User: The target is a polymerase beta nucleotidyltransferase domain-containing protein from Clostridium, and the design is a 69-residue minibinder. How does it sit?

Target: MKLADEKKQIMSKLKSEEVNNLLERYGISSMLTFGSFNNDDFTQESDIDIAVIGIEKIPLDRILDLELFLERTLGKEIDVIDLRSRELTIFLKINVLNEGKIIYSNDNNIILEKYKEEVDIIYRENENFFWFRRRDVLS

Starting design: SLEEFLRAVAQTVSQVRDFIENAPLTDAQRAELQSKLAEAVQVFVERTDFHRAMRLLVELMGMVYEIQN

Predicted structure:
């Protein structure tokens, strides 16, 4: 099977009704792919990197259950991260928000867009402190 | 706030440096990571371009995560 055909088959399975129903049960409002799956670096040995977000932090047992379900369904190693996880650095979160491709939403990405705005506020606030502190030192 | 941000920067730099030292990287991967890390640290220390420093750190974490899987 050509790699491009494999990626199309994987995407079709990720968008299946069965996966959608599970995402809704787990309180996930949006799901994104990121990493090599979205570009030319993807190989047959690559993991599939997935990010999810809901109104609240998703319980770890639901994240793990989703990972296991997708691994069985796709026959590939799957890594799922919750964008609300405190264990993720803001730099990884920004990378995912910039590079991620949205493949599921049940709310027209309203929660995801609110989250992007929250991250942008943090970014701008630290930029302001960065310049303000520099000015104090020089004056 | 700023202390939390500076801690995240320090942790990211430490993570990337440790990864460069210990991970089984190709010569190309190691060179690219080393170059980006060195530039990010320099720009941050000189306080010359916040946006560029942030972009480099974001790119570095994406690269590390993808390699680690």
């Amino acid at each position: 099977m050509k790699l491009a055909d494999e990626k199309k088959q994987i995407m079709s399975k990720l968008k299946s009704e069965e996966v959608n129903n599970l995402l809704e049960r787990y309180g996930i409002s949006s799901m994104l792919t990121f990493g090599s799956f979205n570009n030319d670096d993807f190989t047959q040995e690559s993991d599939i990197d997935i990010a999810v977000i809901g109104i609240e932090k998703i319980p770890l047992d639901r994240i793990l259950d989703l990972e296991l379900f997708l691994e069985r369904t796709l026959g590939k190693e799957i890594d799922v991260i919750d964008l609300r996880s405190r264990e993720l650095t803001i730099f990884l979160k920004i990378n995912v928000l910039n590079e991620g491709k949205i493949i599921y939403s049940n709310d027209n990405n309203i929660i995801l867009e609110k989250y992007k705005e929250e991250v942008d506020i943090i970014y701008r606030e630290n930029e302001n402190f960065f310049w303000f502190r520099r000015r104090d030192v020089l004056s | 706030s700023l202390e939390e941000f500076l801690r995240a920067v320090a942790q990211t730099v430490s993570q990337v440096r440790d990864f460069i030292e210990n991970a089984p990287l190709t010569d190309a991967q190691r060179a690219e990571l080393q170059s980006k890390l060195a530039e990010a640290v320099q720009v941050f220390v000189e306080r010359t371009d916040f946006h560029r420093a942030m972009r480099l750190l974001v790119e570095l974490m994406g690269m590390v995560y993808e390699i680690q899987n």

Model: The binder has three helices, and its placement on the target is uncertain. All structures and outcomes here are computed predictions, with none measured in an experiment. Each round compares a mutation with the template, the best design so far, which at first is this one.

User: What does F50V do?

Model: Binder F50 is in helix 3, with no contacts that can be trusted. The variant scores below the template, which stays. Its placement is also unresolved, so contacts cannot explain the drop.

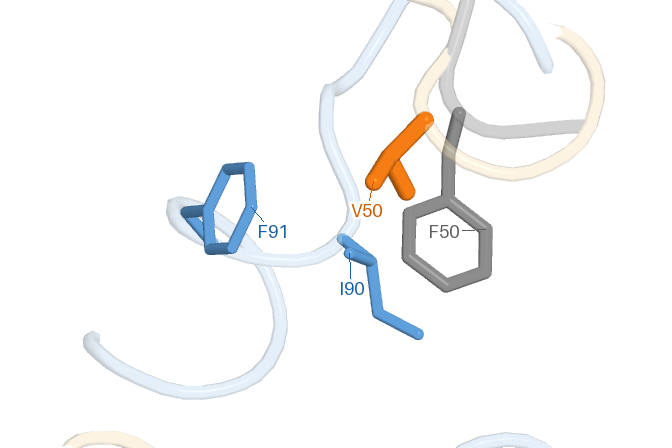
F50V near target I90 and F91, with the old binder laid onto the new pose, the old side chain gray, the new one orange and target residues blue. In every panel, a dashed line is a polar contact in that particular model; the text follows the consensus of the predictions, so the two can differ.

User: And E66R?

Model: Binder E66, also in helix 3, likewise has no reliable partners. The modelled interaction gets stronger, and E66R enters the template. The binder now has a defined pose, with R66 lying against target N39 and forming a salt bridge to target D41. A positive charge probably suits that acidic neighbor better than a negative one.

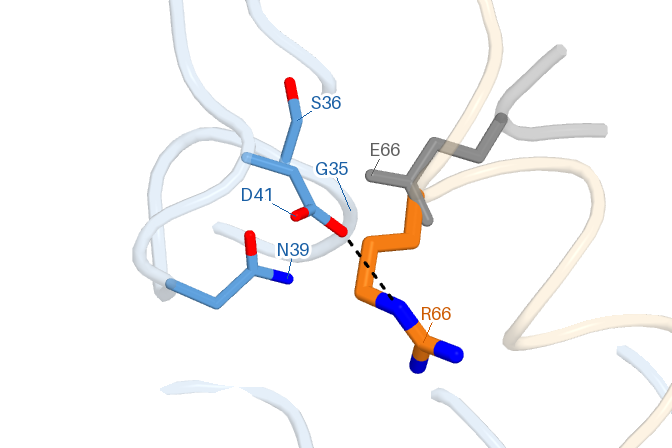
E66R with target G35, S36, N39 and D41.

User: What about Y65K next door?

Model: In helix 3, binder Y65 rests against target F34 and L92. The lysine variant is a far poorer predicted binder and is dropped. The pose becomes uncertain again, suggesting that a flexible, charged chain cannot replace the ring on this hydrophobic patch.

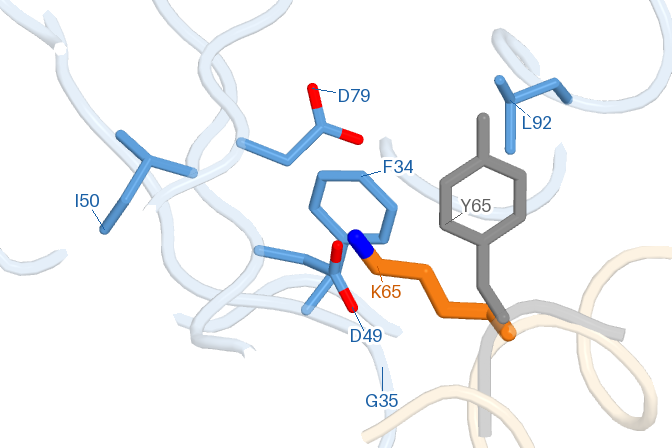
Y65K laid onto the earlier design's pose, near target F34, D49, D79 and L92.

User: How does N69K fare?

Model: N69 ends the binder in a loop, grazing target E45, S46 and D47. The variant scores about level with the template and is not kept. Lysine settles against target D47 without a salt bridge; the chain end may be too mobile to profit from the nearby acids.

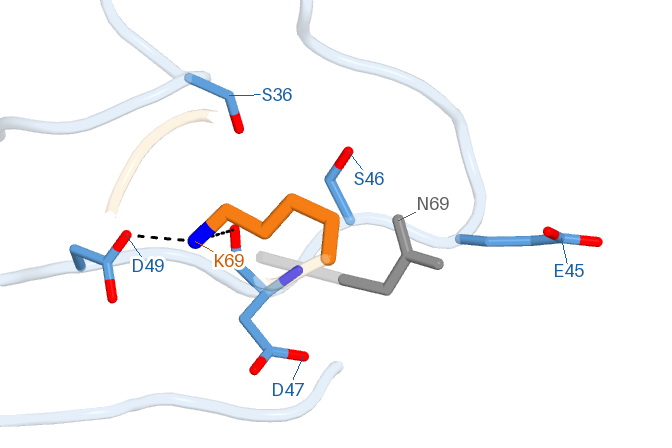
N69K beside target E45, S46 and D47.

User: What happens with A8D?

Model: Binder A8, in helix 1, only brushes target T89 and F91. Aspartate outperforms it in silico by a wide margin, making the template A8D/E66R. D8 sits against both residues and hydrogen-bonds to the backbone of target I90, while binder T12 loses its hydrogen bond to target T89. I90 begins a helix, where free backbone NH groups welcome a carboxylate, which likely explains the gain.

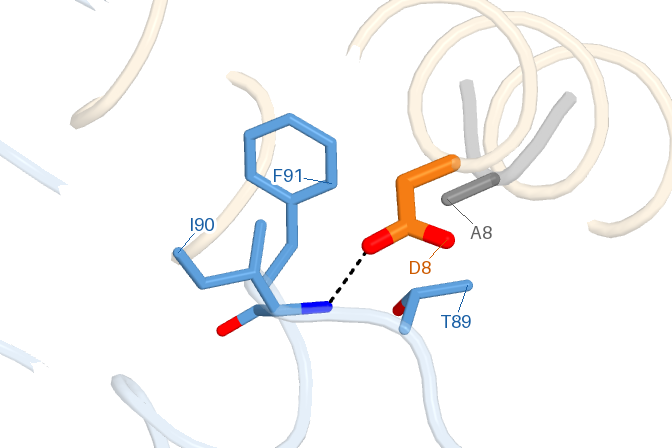
A8D with target T89, I90 and F91.

User: And L6E, in the same helix?

Model: Binder L6 has no consistent partner on the target. The variant scores above the template, which becomes L6E/A8D/E66R. Glutamate has no regular partner either. Elsewhere, binder F5 gains contact with target F129, binder Y65 forms a backbone-to-backbone hydrogen bond with target S36, and binder H51 loses its hydrogen bond to target E127. The benefit seems indirect, perhaps from a polar residue better suiting this spot.

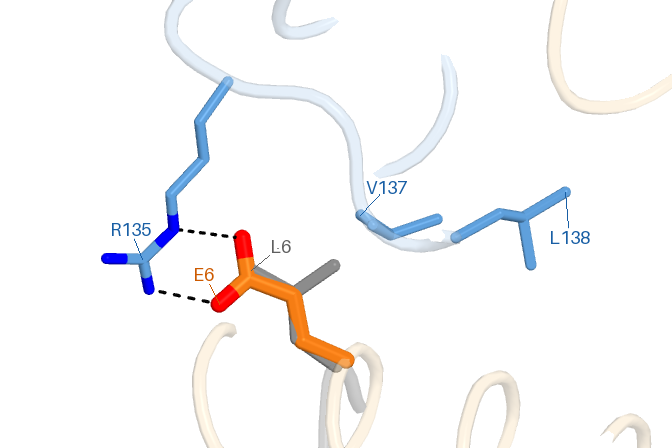
L6E with target R135, V137 and L138.

User: What does F5L change?

Model: Binder F5, in helix 1, nestles against target N126, F129 and F130. With leucine the modelled interaction gets much weaker, so F5 stays. L5 keeps only N126, and although binder H51 regains its bond to target E127, contact with the two target rings appears to matter more.

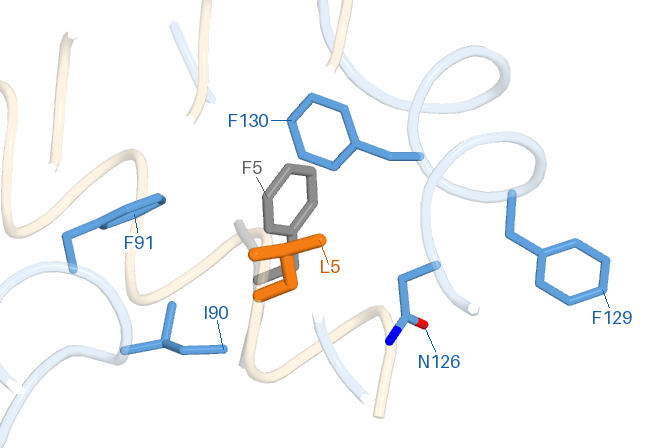
F5L among target N126, F129 and F130.

User: How about D8Y?

Model: Binder D8 touches target T89 and F91 and bonds to the I90 backbone. Tyrosine scores far below it and is rejected. Y8 contacts target T89 and I90 but lacks the hydrogen bond, and contacts shift as far away as binder Y65, which loses target S36 and D49. A bulky, neutral ring probably cannot cap the target helix as aspartate does.

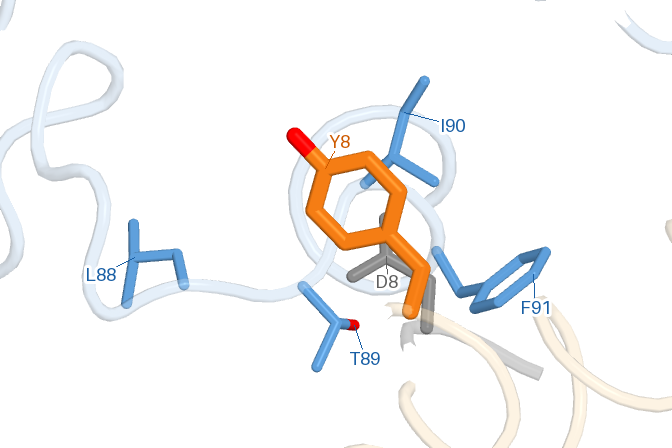
D8Y beside target L88, T89, I90 and F91.

User: And S1M?

Model: S1, in the binder's opening loop, makes glancing contact with target F129. Methionine underperforms in silico, so serine remains. M1 leans on F129 while binder F5 loses its contact there. The two may compete for that ring, though the contacts alone do not establish the cause.

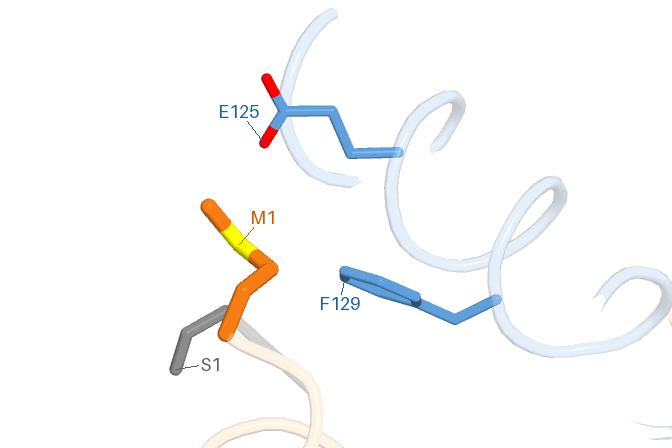
S1M with target E125 and F129.

User: What comes of V41I?

Model: Binder V41, in helix 2, makes no lasting contact with the target. Predicted binding is essentially unchanged, and the template stands. Isoleucine also stays off the interface, so its extra carbon presumably has nothing to engage.

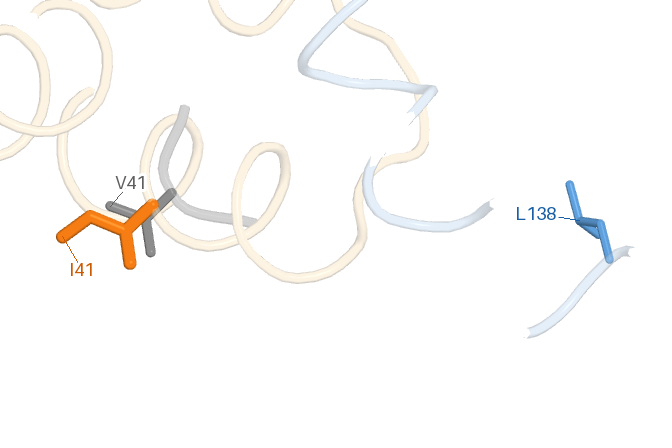
V41I with target L138.

User: What about L2P?

Model: Binder L2 opens helix 1 and lies against target F129. The variant is a comparable predicted binder and is not adopted. Proline still touches F129; binder F5 loses that contact, and binder H51 bonds to target E127. Proline is often tolerated in a helix's first turn, which may apply here.

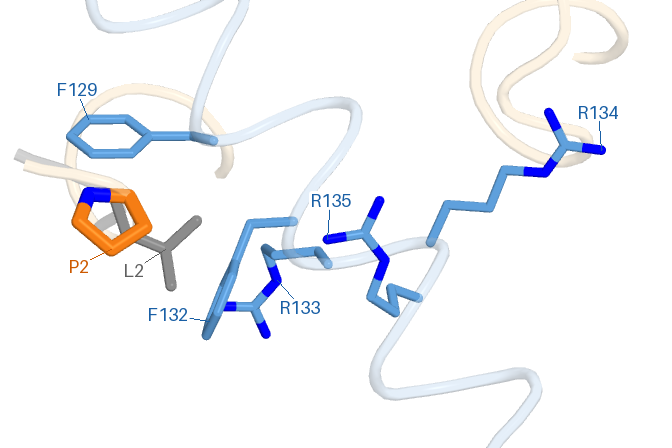
L2P near target F129, F132 and R133.

User: And V9I?

Model: Binder V9, in helix 1, meets target F91. The two versions perform alike in silico, so valine stays. Isoleucine keeps F91, while binder M54 reaches target I90 and binder R66 forms a salt bridge with target E99. Either branched hydrophobic residue seems sufficient.

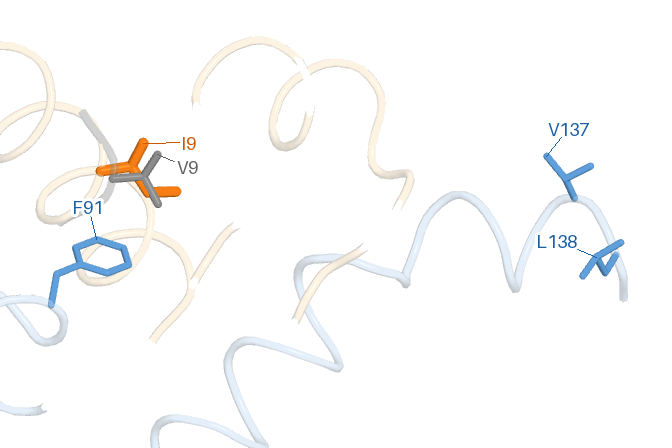
V9I with target F91, V137 and L138.

User: How does Y65F compare?

Model: Binder Y65 now contacts target F34, D49 and L92, and its backbone bonds to that of target S36. The modelled interaction holds about steady, and the template keeps tyrosine. Phenylalanine retains only F34 and L92, which suggests that the ring's hydrophobic contacts do most of the work and the hydroxyl is dispensable.

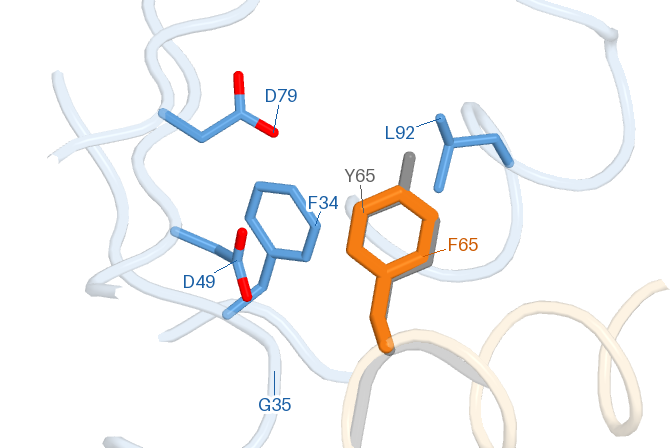
Y65F near target F34, D49 and L92.

User: What about the opposite swap, F5Y?

Model: Binder F5 sits against target N126, F129 and F130. Tyrosine makes a much poorer predicted binder and is discarded. Y5 touches target I90 and F130 instead. Binder F44 gains target W131 and L138, but binder F50 loses target Y123 and N126, and binder R47 loses target F130. The hydroxyl probably fits badly in this cluster and displaces its neighbors.

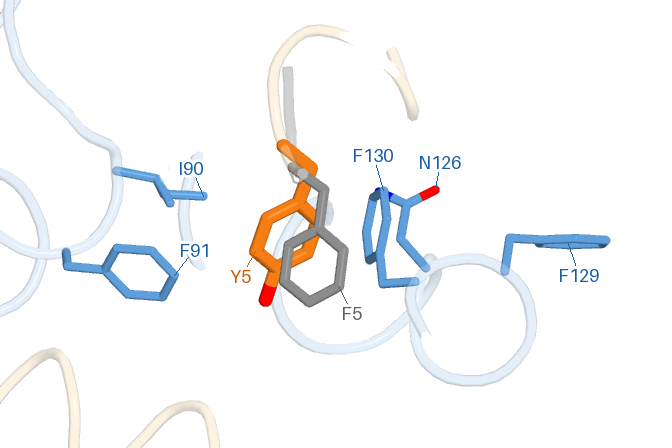
F5Y among target I90, N126, F129 and F130.

User: And Y65V?

Model: Binder Y65 spans target F34, D49 and L92, with its backbone bond to target S36. The variant scores far below the template, which is retained. Valine reaches only F34. Taken with lysine and phenylalanine, this points to a need for a ring large enough to cover both F34 and L92.

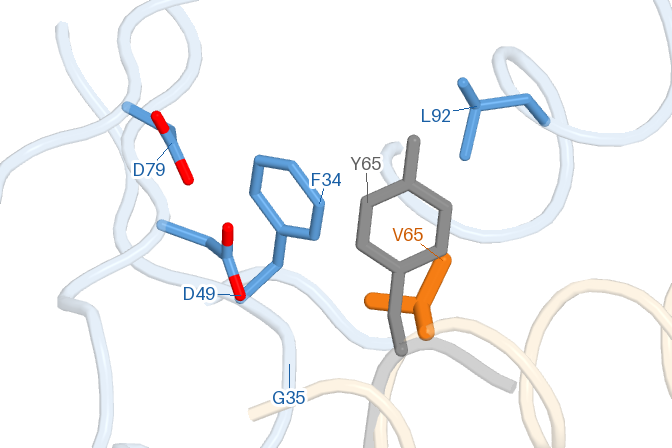
Y65V with target F34, D49 and L92.

User: What does R47Y do?

Model: Binder R47, in the loop between helices 2 and 3, touches target F130 and hydrogen-bonds to the backbone of target F132. Predicted binding hardly moves, so arginine remains. Tyrosine lies along target F130, R133, R134 and V137, and this broader contact may simply offset the lost bond.

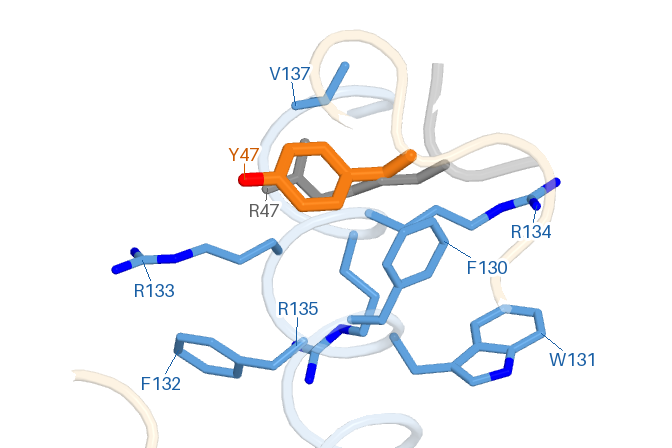
R47Y beside target F130, F132, R133, R134 and V137.

User: How about M54F?

Model: Binder M54, in helix 3, contacts target F91 and Y123. The variant scores on a par with the template and is not carried forward. Phenylalanine keeps both and adds target I90 and I94. There is apparently room for a ring, but methionine may already cover what matters.

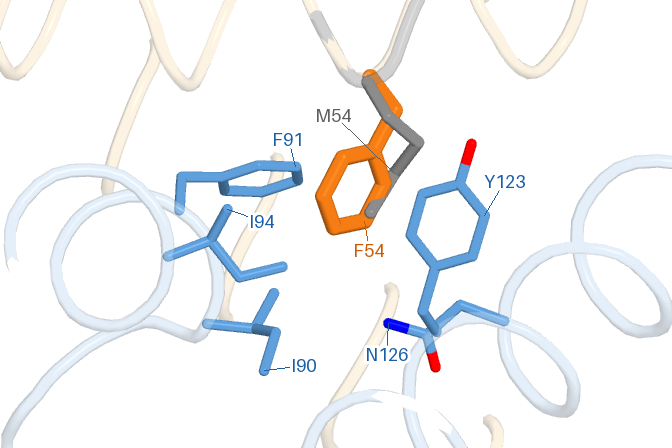
M54F among target I90, F91, I94 and Y123.

User: What does N69K do on the current template?

Model: Binder N69 skims target T43, E45, S46 and D47. Again the modelled interaction is about the same, and asparagine stays. Lysine only brushes the latter three, and binder Y65 loses its backbone bond to target S36. This terminus seems too loosely engaged to count for much.

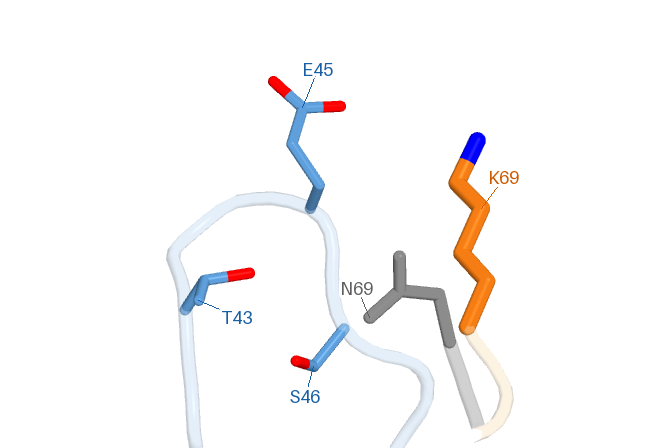
N69K near target T43, E45 and S46.

User: And L2D?

Model: Binder L2 rests on target F129. Aspartate roughly matches it in silico, leaving the template as it is. D2 keeps F129 and adds a salt bridge to target R133; binder R47 gains target R134, while binder F5 loses target F129. These changes may cancel, and exposed salt bridges often contribute little.

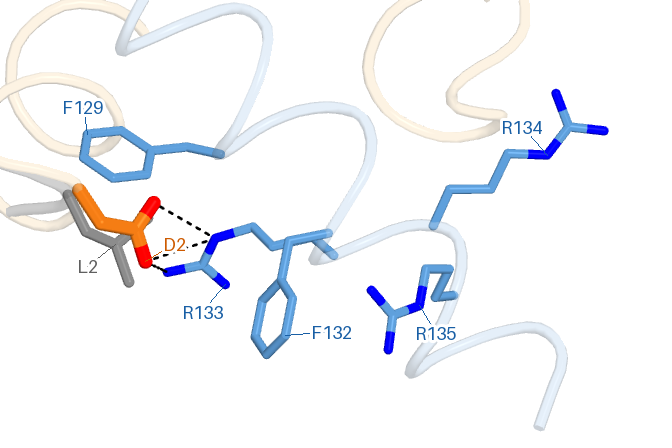
L2D with target F129, R133 and R134.

User: Which design ranks highest overall?

Model: L6E/A8D/E66R, a far better predicted binder than the start, with a confidently modelled interface.

Its sequence: SLEEFERDVAQTVSQVRDFIENAPLTDAQRAELQSKLAEAVQVFVERTDFHRAMRLLVELMGMVYRIQN

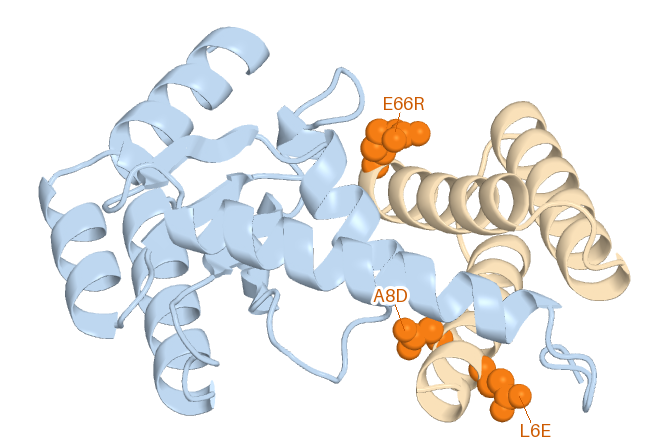
The whole final complex, with the target pale blue, the binder pale orange and the side chains changed by L6E/A8D/E66R as orange spheres.

User: So what does this target want from a binder?

Model: The predictions favor hydrophobic cover for two target regions. Binder V9, T12, M54, L57, V58 and M61 surround target F91, while binder F5, F44, R47, F50 and A53 gather on target F130. Position 5 looks especially strict, preferring phenylalanine to both leucine and tyrosine. Phenylalanine also beats valine at 50, though that comparison lacks a reliable pose. At a further patch, target F34 and L92, they favor tyrosine or phenylalanine at binder position 65.

Among polar residues, they favor aspartate at 8 to bond with the target I90 backbone, arginine over glutamate at 66 near target N39, and glutamate over leucine at 6, away from direct contact. The salt bridge from binder R66 to target D41 is absent from the final model, so that particular pairing is uncertain. Binder E4 and R7 add polar links to target R86, as binder H51 does to target Y123.

The predictions argue against lysine or valine at 65, tyrosine at 8 and methionine at 1. The mutations tried at binder positions 2, 9, 41, 47, 54 and 69 make little difference, even when they add contacts. What they reward is keeping the key rings in place and matching polar groups to the target around them.